The target is a DUF2442 domain-containing protein from Thalassospira, possibly just one domain of it: MTGAAMKRLAGINATSKPFTLSLLWDSGFEQQVDLSGLIALSRHFAVFADDPDAFAKVGVINWGHGIAWENGLDYSVENLAPIADEQADVDGWRCQ

The starting antibody Fv, numbered sequentially along each chain: VH: QVQLQQSGAELVKPGASVKLSCKASGYTFTSDDMHWVKQRPGQGLEWIGEIDYRYGDTNYNQIFEGKATLTVDKSSTTAYLQLSSLTSEDSAVYYCARENQASGRFDYWGQGTSVTVSS VL: DIVMTQSPSSLTVTAGEKVTMTCKSSQSLLHKFNNNNPLTWYQQIPGQPPKLLIYWAKHRYSGVPDRFTGSGSGTDFTLTISSVQAEDLAVYYCQNYNPNTNTFGVGTKLELK

Predicted starting complex, target first:
């Protein structure tokens, strides 16, 4: 059920790996996403670089269409899902 | 399909201003930064700046501060580059480019707009 | 600020040859949290806008032929074309991006014989 145009999150949890989240979709499908690239390159999300505990405090908003952190930053599922799908699709990322 | 359609070539006089447009389609306009890049004839690429629609802020290359102004119109999904006080040094092709998901990669580019400043 | 130095400025080669070009940054690009380098390669065919080839130093963008390989880390980066084709004649730019700056190299021009 990945890649659907209007997926909804049922849940989100931090993982033991920094800046990585476990996504639970409404379908029941579970998927991980590594947002360390977003932290590295975004002018706005860079605030989490030295505060992974704050990054871990994330919740689902907008009836499953987005996620948000306590500092007021948010991120839409429309942007989040393609990152997760790209990471799953590129198991051969380094030609493996 | 993602498409960035830029406005047509401009022939302008020194001292004037010009406003270039870049209309985006085929993706959610509010989720990615739009960048502008200058290329003088036979020269390399020079970053002008970026605009972040979501948080309402801009970031300019220092050498373009005072020269370039970036704006957006969300309702028409159009980004704009305004260049002021034109000189012959401003004669170039100007590209808009989409930054994919704050990843530092420009995955889609407009076709470019040629600006020629002549007396 | 970071300076990106590309070499050589131009290359003339025969179709089918292996080509190597370099990009050096004045400071390490290695990101401490994910061990990736935000170093991007673009191809610009004359008269066309640049096209994305390689991102994060080594990852091919969708649709890029596997004859293009990016490598390197820290300050020294390489783009390799294993067997040059006629359509590969272009200028190749490296780019470093970070939250505050965006810097292109001056380019390496690839010409056929």
């Amino acid at each position: 059920m990945t890649g659907a145009a209007m997926k909804r999150l049922a849940g989100i949890n931090a993982t033991s790996k920094p800046f990585t989240l476990s996504l639970l979709w409404d379908s029941g499908f579970e998927q991980q996403v590594d947002l360390s690239g977003l932290i590295a390159l975004s002018r706005h999300f860079a605030v989490f670089a030295d505060d992974p505990d704050a990054f871990a405090k994330v919740g689902v908003i907008n009836w499953g269409h987005g996620i948000a952190w306590e500092n007021g930053l948010d991120y839409s599922v429309e942007n989040l899902a393609p990152i997760a799908d790209e990471q799953a699709d590129v198991d051969g990322w380094r030609c493996q | 399909q993602v498409q960035l359609q830029q406005s047509g070539a401009e022939l302008v006089k020194p001292g004037a201003s010009v406003k270039l447009s870049c209309k985006a389609s085929g993706y959610t306009f509010t989720s990615d930064d739009m960048h502008w890049v200058k290329q003088r004839p036979g020269q390399g690429l020079e970053w002008i700046g970026e605009i972040d629609y979501r948080y309402g802020d801009t970031n300019y290359n220092q050498i373009f501060e005072g020269k370039a102004t970036l704006t957006v119109d969300k309702s028409s999904t159009t980004a704009y580059l305004q260049l002021s006080s034109l000189t012959s040094e401003d004669s170039a092709v100007y590209y808009c480019a989409r930054e994919n998901q704050a990843s530092g990669r420009f995955d889609y580019w407009g076709q470019g707009t040629s600006v020629t400043v002549s007396s | 600020d970071i300076v990106m130095t590309q070499s050589p400025s131009s290359l003339t080669v025969t179709a089918g040859e292996k080509v190597t070009m370099t990009c050096k940054s004045s400071q390490s690009l290695l990101h401490k949290f994910n061990n990736n380098n935000p170093l991007t390669w673009y191809q610009q065919i004359p008269g066309q806008p640049p096209k994305l080839l390689i991102y994060w130093a080594k990852h091919r963008y969708s649709g890029v032929p596997d004859r293009f390989t990016g490598s390197g880390s820290g300050t020294d980066f390489t783009l390799t074309i294993s067997s040059v084709q006629a359509e590969d004649l272009a200028v190749y730019y490296c780019q470093n991006y970070n939250p505050n700056t965006n810097t292109f190299g001056v380019g390496t021009k690839l010409e056929l014989k």

All structures and binding outcomes here are predictions from modelled interfaces, not measurements.

## Design 1: light-chain W56

In simulations of the complex, light-chain W56A bound less favorably than its parent, the starting Fv. The tryptophan in CDR-L2 had rested against target W93. Alanine offers almost none of that broad aromatic surface, which probably explains the loss, although the variant could not be placed reliably enough to show its contacts.

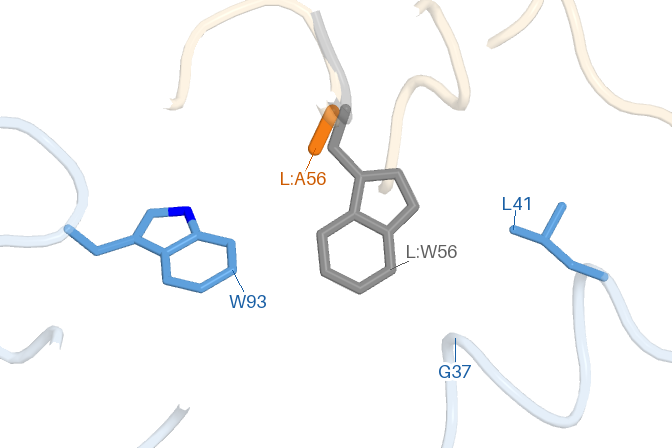
Light-chain W56A laid onto the parent's pose near target G37, L41 and W93, with the old side chain gray, the new one orange and target residues blue. Throughout, dashed lines are the polar contacts of just the one model drawn; the discussion ignores those that don't recur across predictions.

## Design 2: CDR-H2 and CDR-H3

With heavy-chain E50Q/D52R/Q101M, the hold on the target was predicted to loosen. In the parent, E50 formed a salt bridge with target R43, D52 hydrogen-bonded to target H44, and Q101 lay against target I83. No dependable pose emerged for the variant. Removing two acids and adding an arginine beside R43 plausibly spoiled the charge match, but the three changes were not separated.

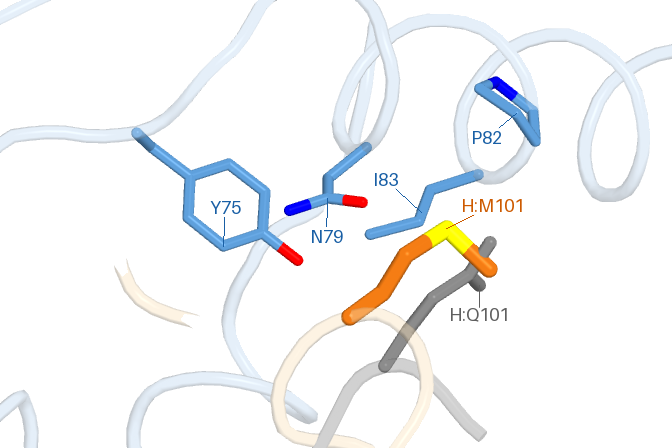
Heavy-chain Q101M with target Y75, N79, P82 and I83.

## Design 3: two heavy-chain loops and the light-chain framework

Heavy-chain R54S/G104F with light-chain Y55I was computed to be unfavorable. Heavy-chain R54 had paired with target D74, while light-chain Y55 hydrogen-bonded to target E86 and leaned on target W93. Serine cannot make that salt bridge, and isoleucine lacks the hydroxyl. Heavy-chain G104 had only grazed target L41, so phenylalanine may also have been short of room. With the variant's placement uncertain, these remained guesses.

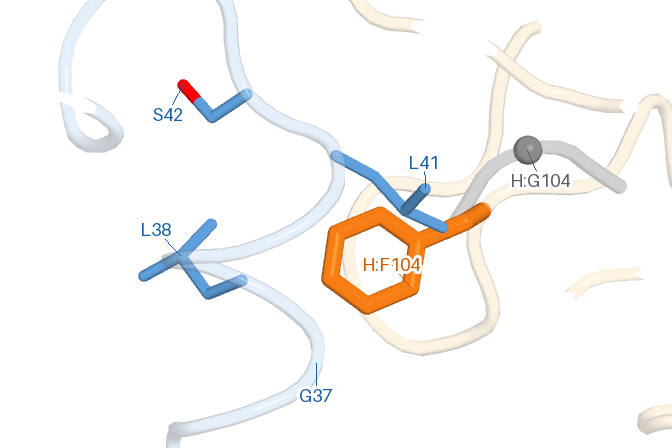
Heavy-chain G104F laid onto the parent's pose near target G37, L38, L41 and S42.

## Design 4: light-chain Y97

Light-chain Y97H bound far more favorably than the parent in the modelled complex. Both rings sat against target L41, so this CDR-L3 position kept its partner. The differences appeared around it: light-chain H31 reached target L41, light-chain F33 reached target I39, and heavy-chain A102 took over from Q101 against target I83.

The smaller ring may have let the neighboring loops settle more closely onto the target, though the contacts alone hardly explained so large a gain. This design became the parent.

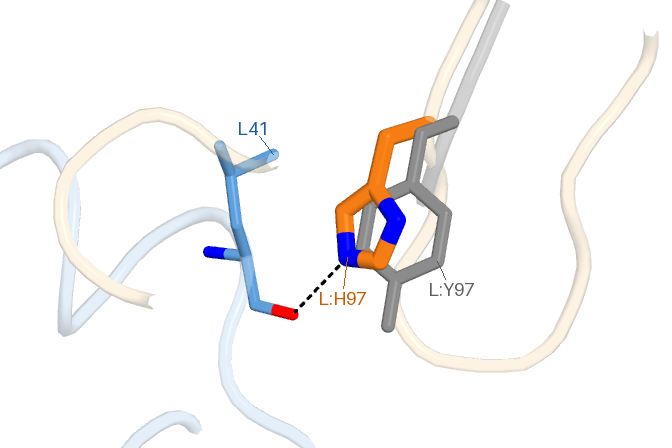
Light-chain Y97H beside target L41.

## Design 5: basic side chains

Given heavy-chain R54K/R105K and light-chain P99R, the predicted grip stayed about the same. Heavy-chain R54 had by now only brushed target D74, whereas K54 made a salt bridge and also bonded to its backbone. K105 preserved the salt bridge with target E86.

Light-chain P99 had touched target L41. Arginine stretched along target A40, L41, S42 and A46 and donated hydrogen bonds to the backbone of I39 and A40, which proline cannot do. However, light-chain H31 and H97 left target L41, and heavy-chain E50 lost its packing against target R43. Gains and losses may have cancelled, and the parent was kept.

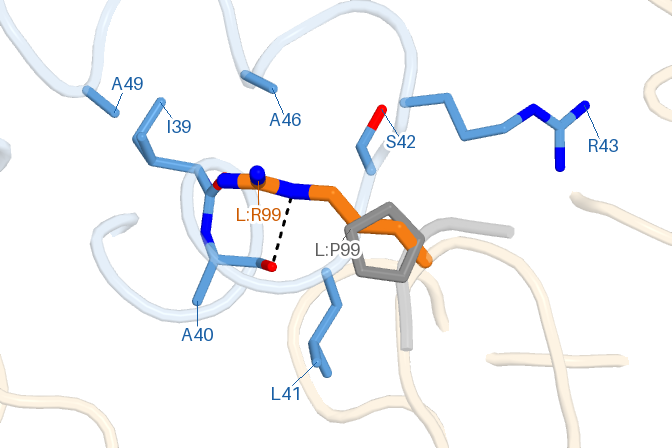
Light-chain P99R with target I39, A40, L41, S42, R43, A46 and A49.

## Design 6: CDR-H1, CDR-L1 and CDR-L2

For heavy-chain D32G with light-chain F33V/H59N, the prediction was favorable. Light-chain V33 retained the phenylalanine's contacts with target F19, S36, I39 and A40 and added A49, so a compact hydrophobic side chain seemed sufficient for this mostly nonpolar patch.

Heavy-chain D32 had been marginally near target Y75 and N79, and light-chain H59 had lain against target W93. Neither replacement kept a lasting contact. Elsewhere, heavy-chain Q101 gained packing and a hydrogen bond with target Y75, and light-chain H31 exchanged its contact with target L41 for a bond to the A40 backbone. No single change could be credited, and all three went into the new parent.

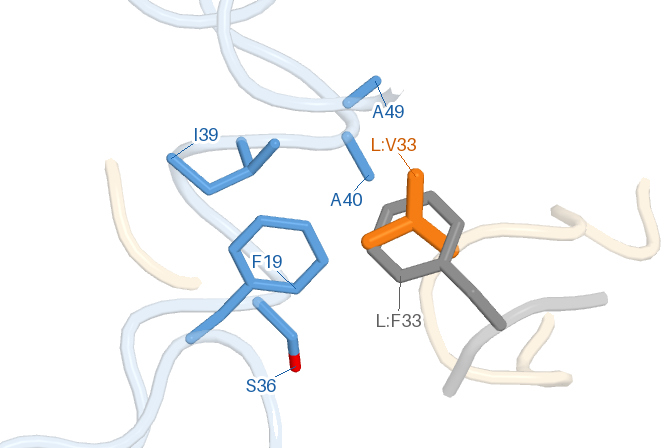
Light-chain F33V with target F19, S36, I39, A40 and A49.

## Design 7: heavy-chain R105

The heavy-chain R105G variant was modelled as binding less favorably than the parent. Glycine gave up the salt bridge from CDR-H3 to target E86 and made no stable contact in its place. Light-chain V33 also slipped off target A40, and light-chain N34 off target S36, although heavy-chain N59 met target R43. Since lysine had preserved the bridge in Design 5, the missing positive charge was a likely cause, perhaps along with a floppier loop.

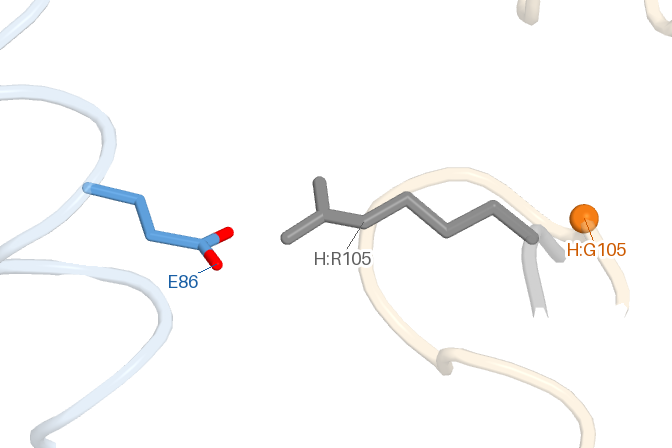
Heavy-chain R105G near target E86.

## Design 8: position 55 in both chains

Once heavy-chain Y55E and light-chain Y55W/N98Q were present, the hold was expected to weaken. The heavy-chain tyrosine had covered target H44. Glutamate lost that contact, and nearby heavy-chain D57 lost its hydrogen bond to H44, suggesting that the ring helped organize this site.

Light-chain Y55 had only skimmed target E86 and V90 in this parent, and tryptophan found no consistent partner. Light-chain Q98 stayed as peripheral to target L41 as the asparagine had been. Light-chain H97 gained a bond to the L41 backbone, apparently too little to compensate.

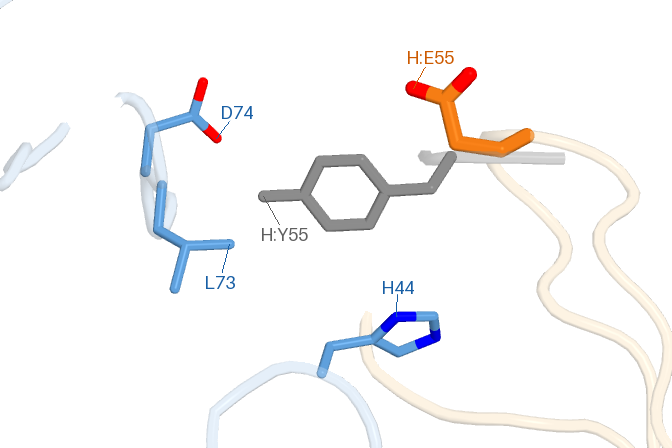
Heavy-chain Y55E with target H44, L73 and D74.

## Design 9: three aromatic side chains

Heavy-chain T30Y with light-chain V33H/P99W came out strongly unfavorable in the prediction. Heavy-chain T30 had hydrogen-bonded to target S76, light-chain V33 had occupied the patch around target F19, and light-chain P99 had met target L41 and R43. The variant gave no trustworthy pose.

Size alone was a poor explanation, since light-chain positions 33 and 99 had accommodated phenylalanine and arginine. Histidine's polarity, tryptophan's rigid shape or the loss of the threonine's bond could each have contributed.

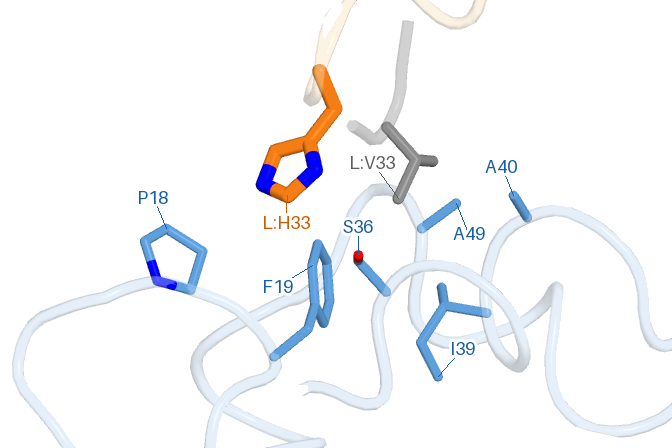
Light-chain V33H laid onto the parent's pose near target P18, F19, S36, I39, A40 and A49.

## Design 10: light-chain V33

In simulations, light-chain V33I bound about as favorably as the parent. Isoleucine kept target F19, S36 and A49 but no longer met I39 or A40, and light-chain N34 drew away from target S36. The patch seemed to tolerate either branched hydrophobic residue without rewarding the extra carbon. Valine stayed.

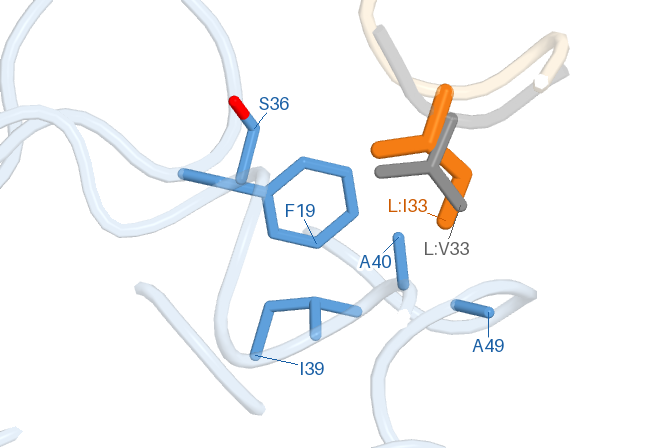
Light-chain V33I with target F19, S36, I39, A40 and A49.

## Design 11: three nonpolar side chains

With heavy-chain T30A/R105I and light-chain Y55L, the computed hold loosened sharply. Alanine removed the hydroxyl that had bonded to target S76, isoleucine removed the charge paired with target E86, and leucine replaced a tyrosine at the fringe of target E86 and V90. The resulting complex was too uncertain to read. Losing heavy-chain R105 had already hurt in Design 7, and the other changes may have deepened the loss.

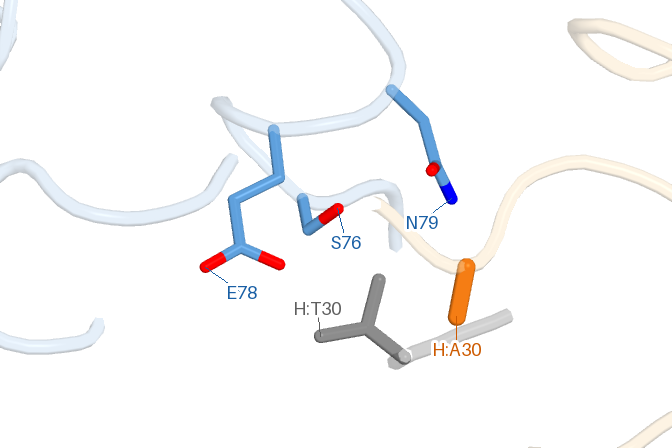
Heavy-chain T30A with target S76, E78 and N79.

## Design 12: CDR-H3, CDR-L1 and CDR-L3

Heavy-chain S103E with light-chain H31L/P99R had a favorable predicted effect. Light-chain R99 gave up the proline's contact with target R43 but repeated its arrangement from Design 5, bonding to the backbone of target I39 and A40 and lying along A40, L41, S42 and A46. Light-chain L31 stayed against target A40 without the histidine's backbone bond.

Heavy-chain S103 had scarcely reached target L41. Glutamate hydrogen-bonded to target Q87, though it also sat close to the like-charged target E86. Heavy-chain Q101 moved from target L38 and Y75 to S42, and light-chain Y55 settled against target E86.

Because P99R had also been part of a neutral combination, its contacts did not prove that it drove the gain. All three changes were carried into the new parent.

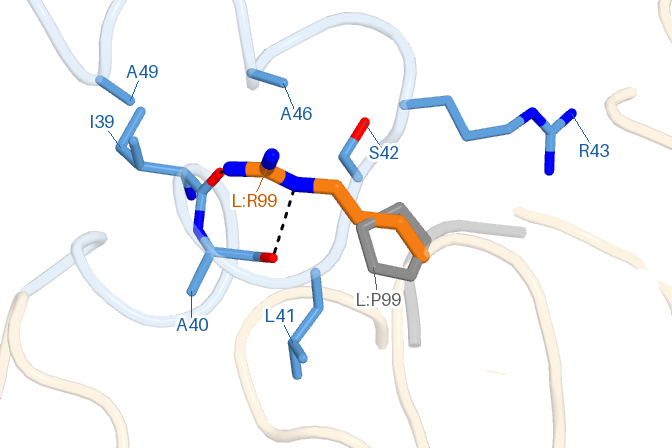
Light-chain P99R with target I39, A40, L41, S42, R43, A46 and A49.

## Design 13: heavy-chain Y55, D57 and N100

The heavy-chain Y55H/D57G/N100T variant bound far less favorably than the parent in the model. H55 lost the tyrosine's contacts with target H44 and L73. G57 replaced a salt bridge to target R43 and a hydrogen bond to H44 with only a backbone bond to R43. N100 had been at the edge of target I83, while T100 bonded through its backbone to target N79.

The whole pose shifted. Heavy-chain D33 picked up target H44 and Q101 bonded to target Y75, but Q101 left target S42 and E103 left target Q87. Weakening the CDR-H2 hold on R43 and H44 was the likeliest explanation.

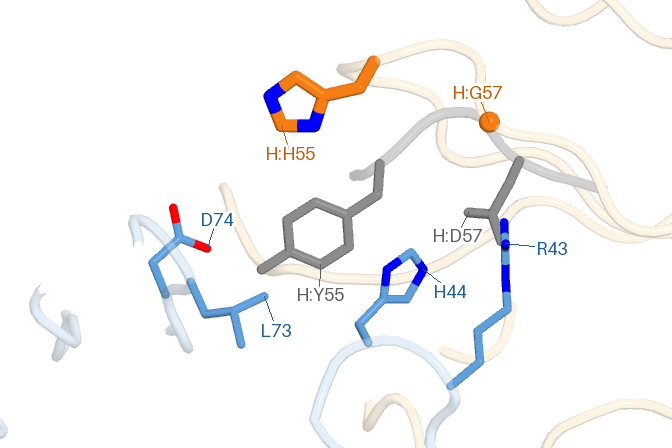
Heavy-chain D57G and Y55H with target R43, H44, L73 and D74.

## Design 14: heavy-chain T28

With heavy-chain T28S in place, the predicted grip was essentially unchanged. The threonine's backbone had hydrogen-bonded to target E78, which serine only approached, and light-chain Y55 lost its packing against target E86. Neither contact seemed to matter much here, and the parent stood.

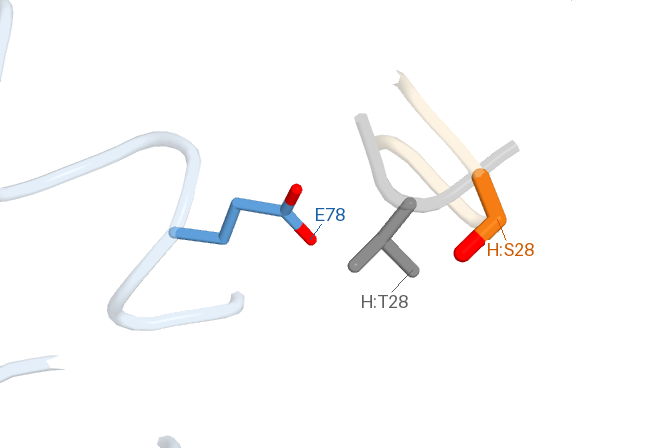
Heavy-chain T28S near target E78.

## Design 15: CDR-H2 and CDR-L2

Heavy-chain Y55I/N59H with light-chain Y61T was unfavorable in the calculation. Isoleucine made only glancing contact with target H44, where tyrosine had covered both H44 and L73. As in Design 8, heavy-chain D57 lost its bond to H44.

Heavy-chain position 59 remained marginal to target R43, and light-chain T61 lost a faint contact with target E86. That pointed toward the missing heavy-chain tyrosine, although it was never replaced on its own.

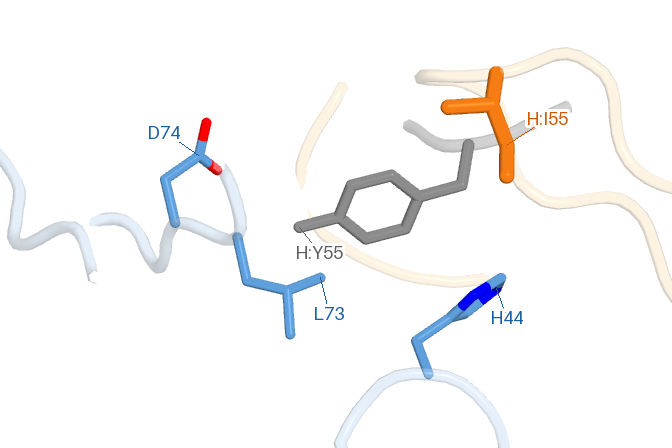
Heavy-chain Y55I with target H44, L73 and D74.

## Design 16: heavy-chain S31

Heavy-chain S31H bound about as favorably as the parent in simulations. Serine had hydrogen-bonded to target N79. Histidine instead bonded to target D74 and the backbone of S76 and rested against Y75. The richer contacts brought no clear benefit, for reasons the structure did not show, so serine was retained.

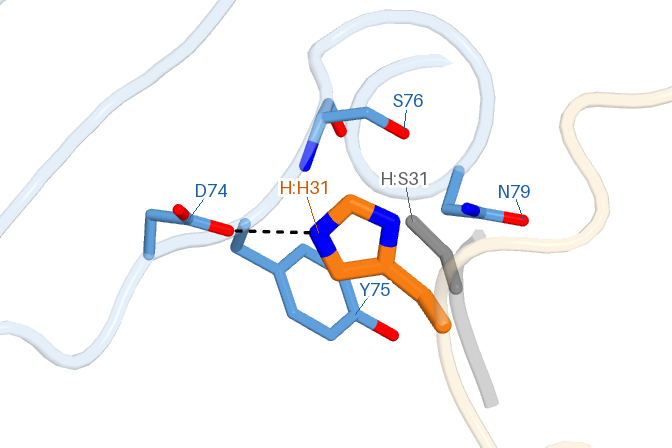
Heavy-chain S31H with target D74, Y75, S76 and N79.

## The resulting Fv

Design 12 was the best overall, with a confidently modelled interface and far better predicted binding than the start. It carried heavy-chain D32G/S103E and light-chain H31L/F33V/H59N/Y97H/P99R.

Its sequence: VH: QVQLQQSGAELVKPGASVKLSCKASGYTFTSGDMHWVKQRPGQGLEWIGEIDYRYGDTNYNQIFEGKATLTVDKSSTTAYLQLSSLTSEDSAVYYCARENQAEGRFDYWGQGTSVTVSS VL: DIVMTQSPSSLTVTAGEKVTMTCKSSQSLLLKVNNNNPLTWYQQIPGQPPKLLIYWAKNRYSGVPDRFTGSGSGTDFTLTISSVQAEDLAVYYCQNHNRNTNTFGVGTKLELK

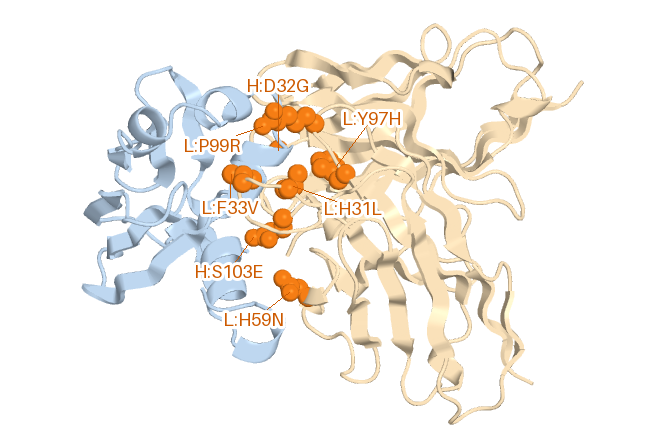
The whole final complex, with the target pale blue, the binder pale orange and side chains that differ from the start as orange spheres.

## What this target wants

The predictions favored acids at heavy-chain 50, 52 and 57 around target R43 and H44, with tyrosine at heavy-chain 55 covering H44 and L73. They also favored positive charge at heavy-chain 105 for target E86, and were compatible with arginine or lysine at heavy-chain 54 for target D74.

On the light chain, they favored tryptophan at 56 against target W93, a hydrophobic residue at 33 by target F19, and histidine over tyrosine at 97, the largest gain from a single change. Arginine at 99 suited the backbone of target I39 and A40, though it helped only as part of a combination.

The clearest things to avoid were stripping the side chain from light-chain W56 or heavy-chain R105. Removing the CDR-H2 acids, either Y55 or heavy-chain T30 also accompanied weaker predicted binding, but always alongside other changes. Extra contacts alone did not reliably improve a prediction.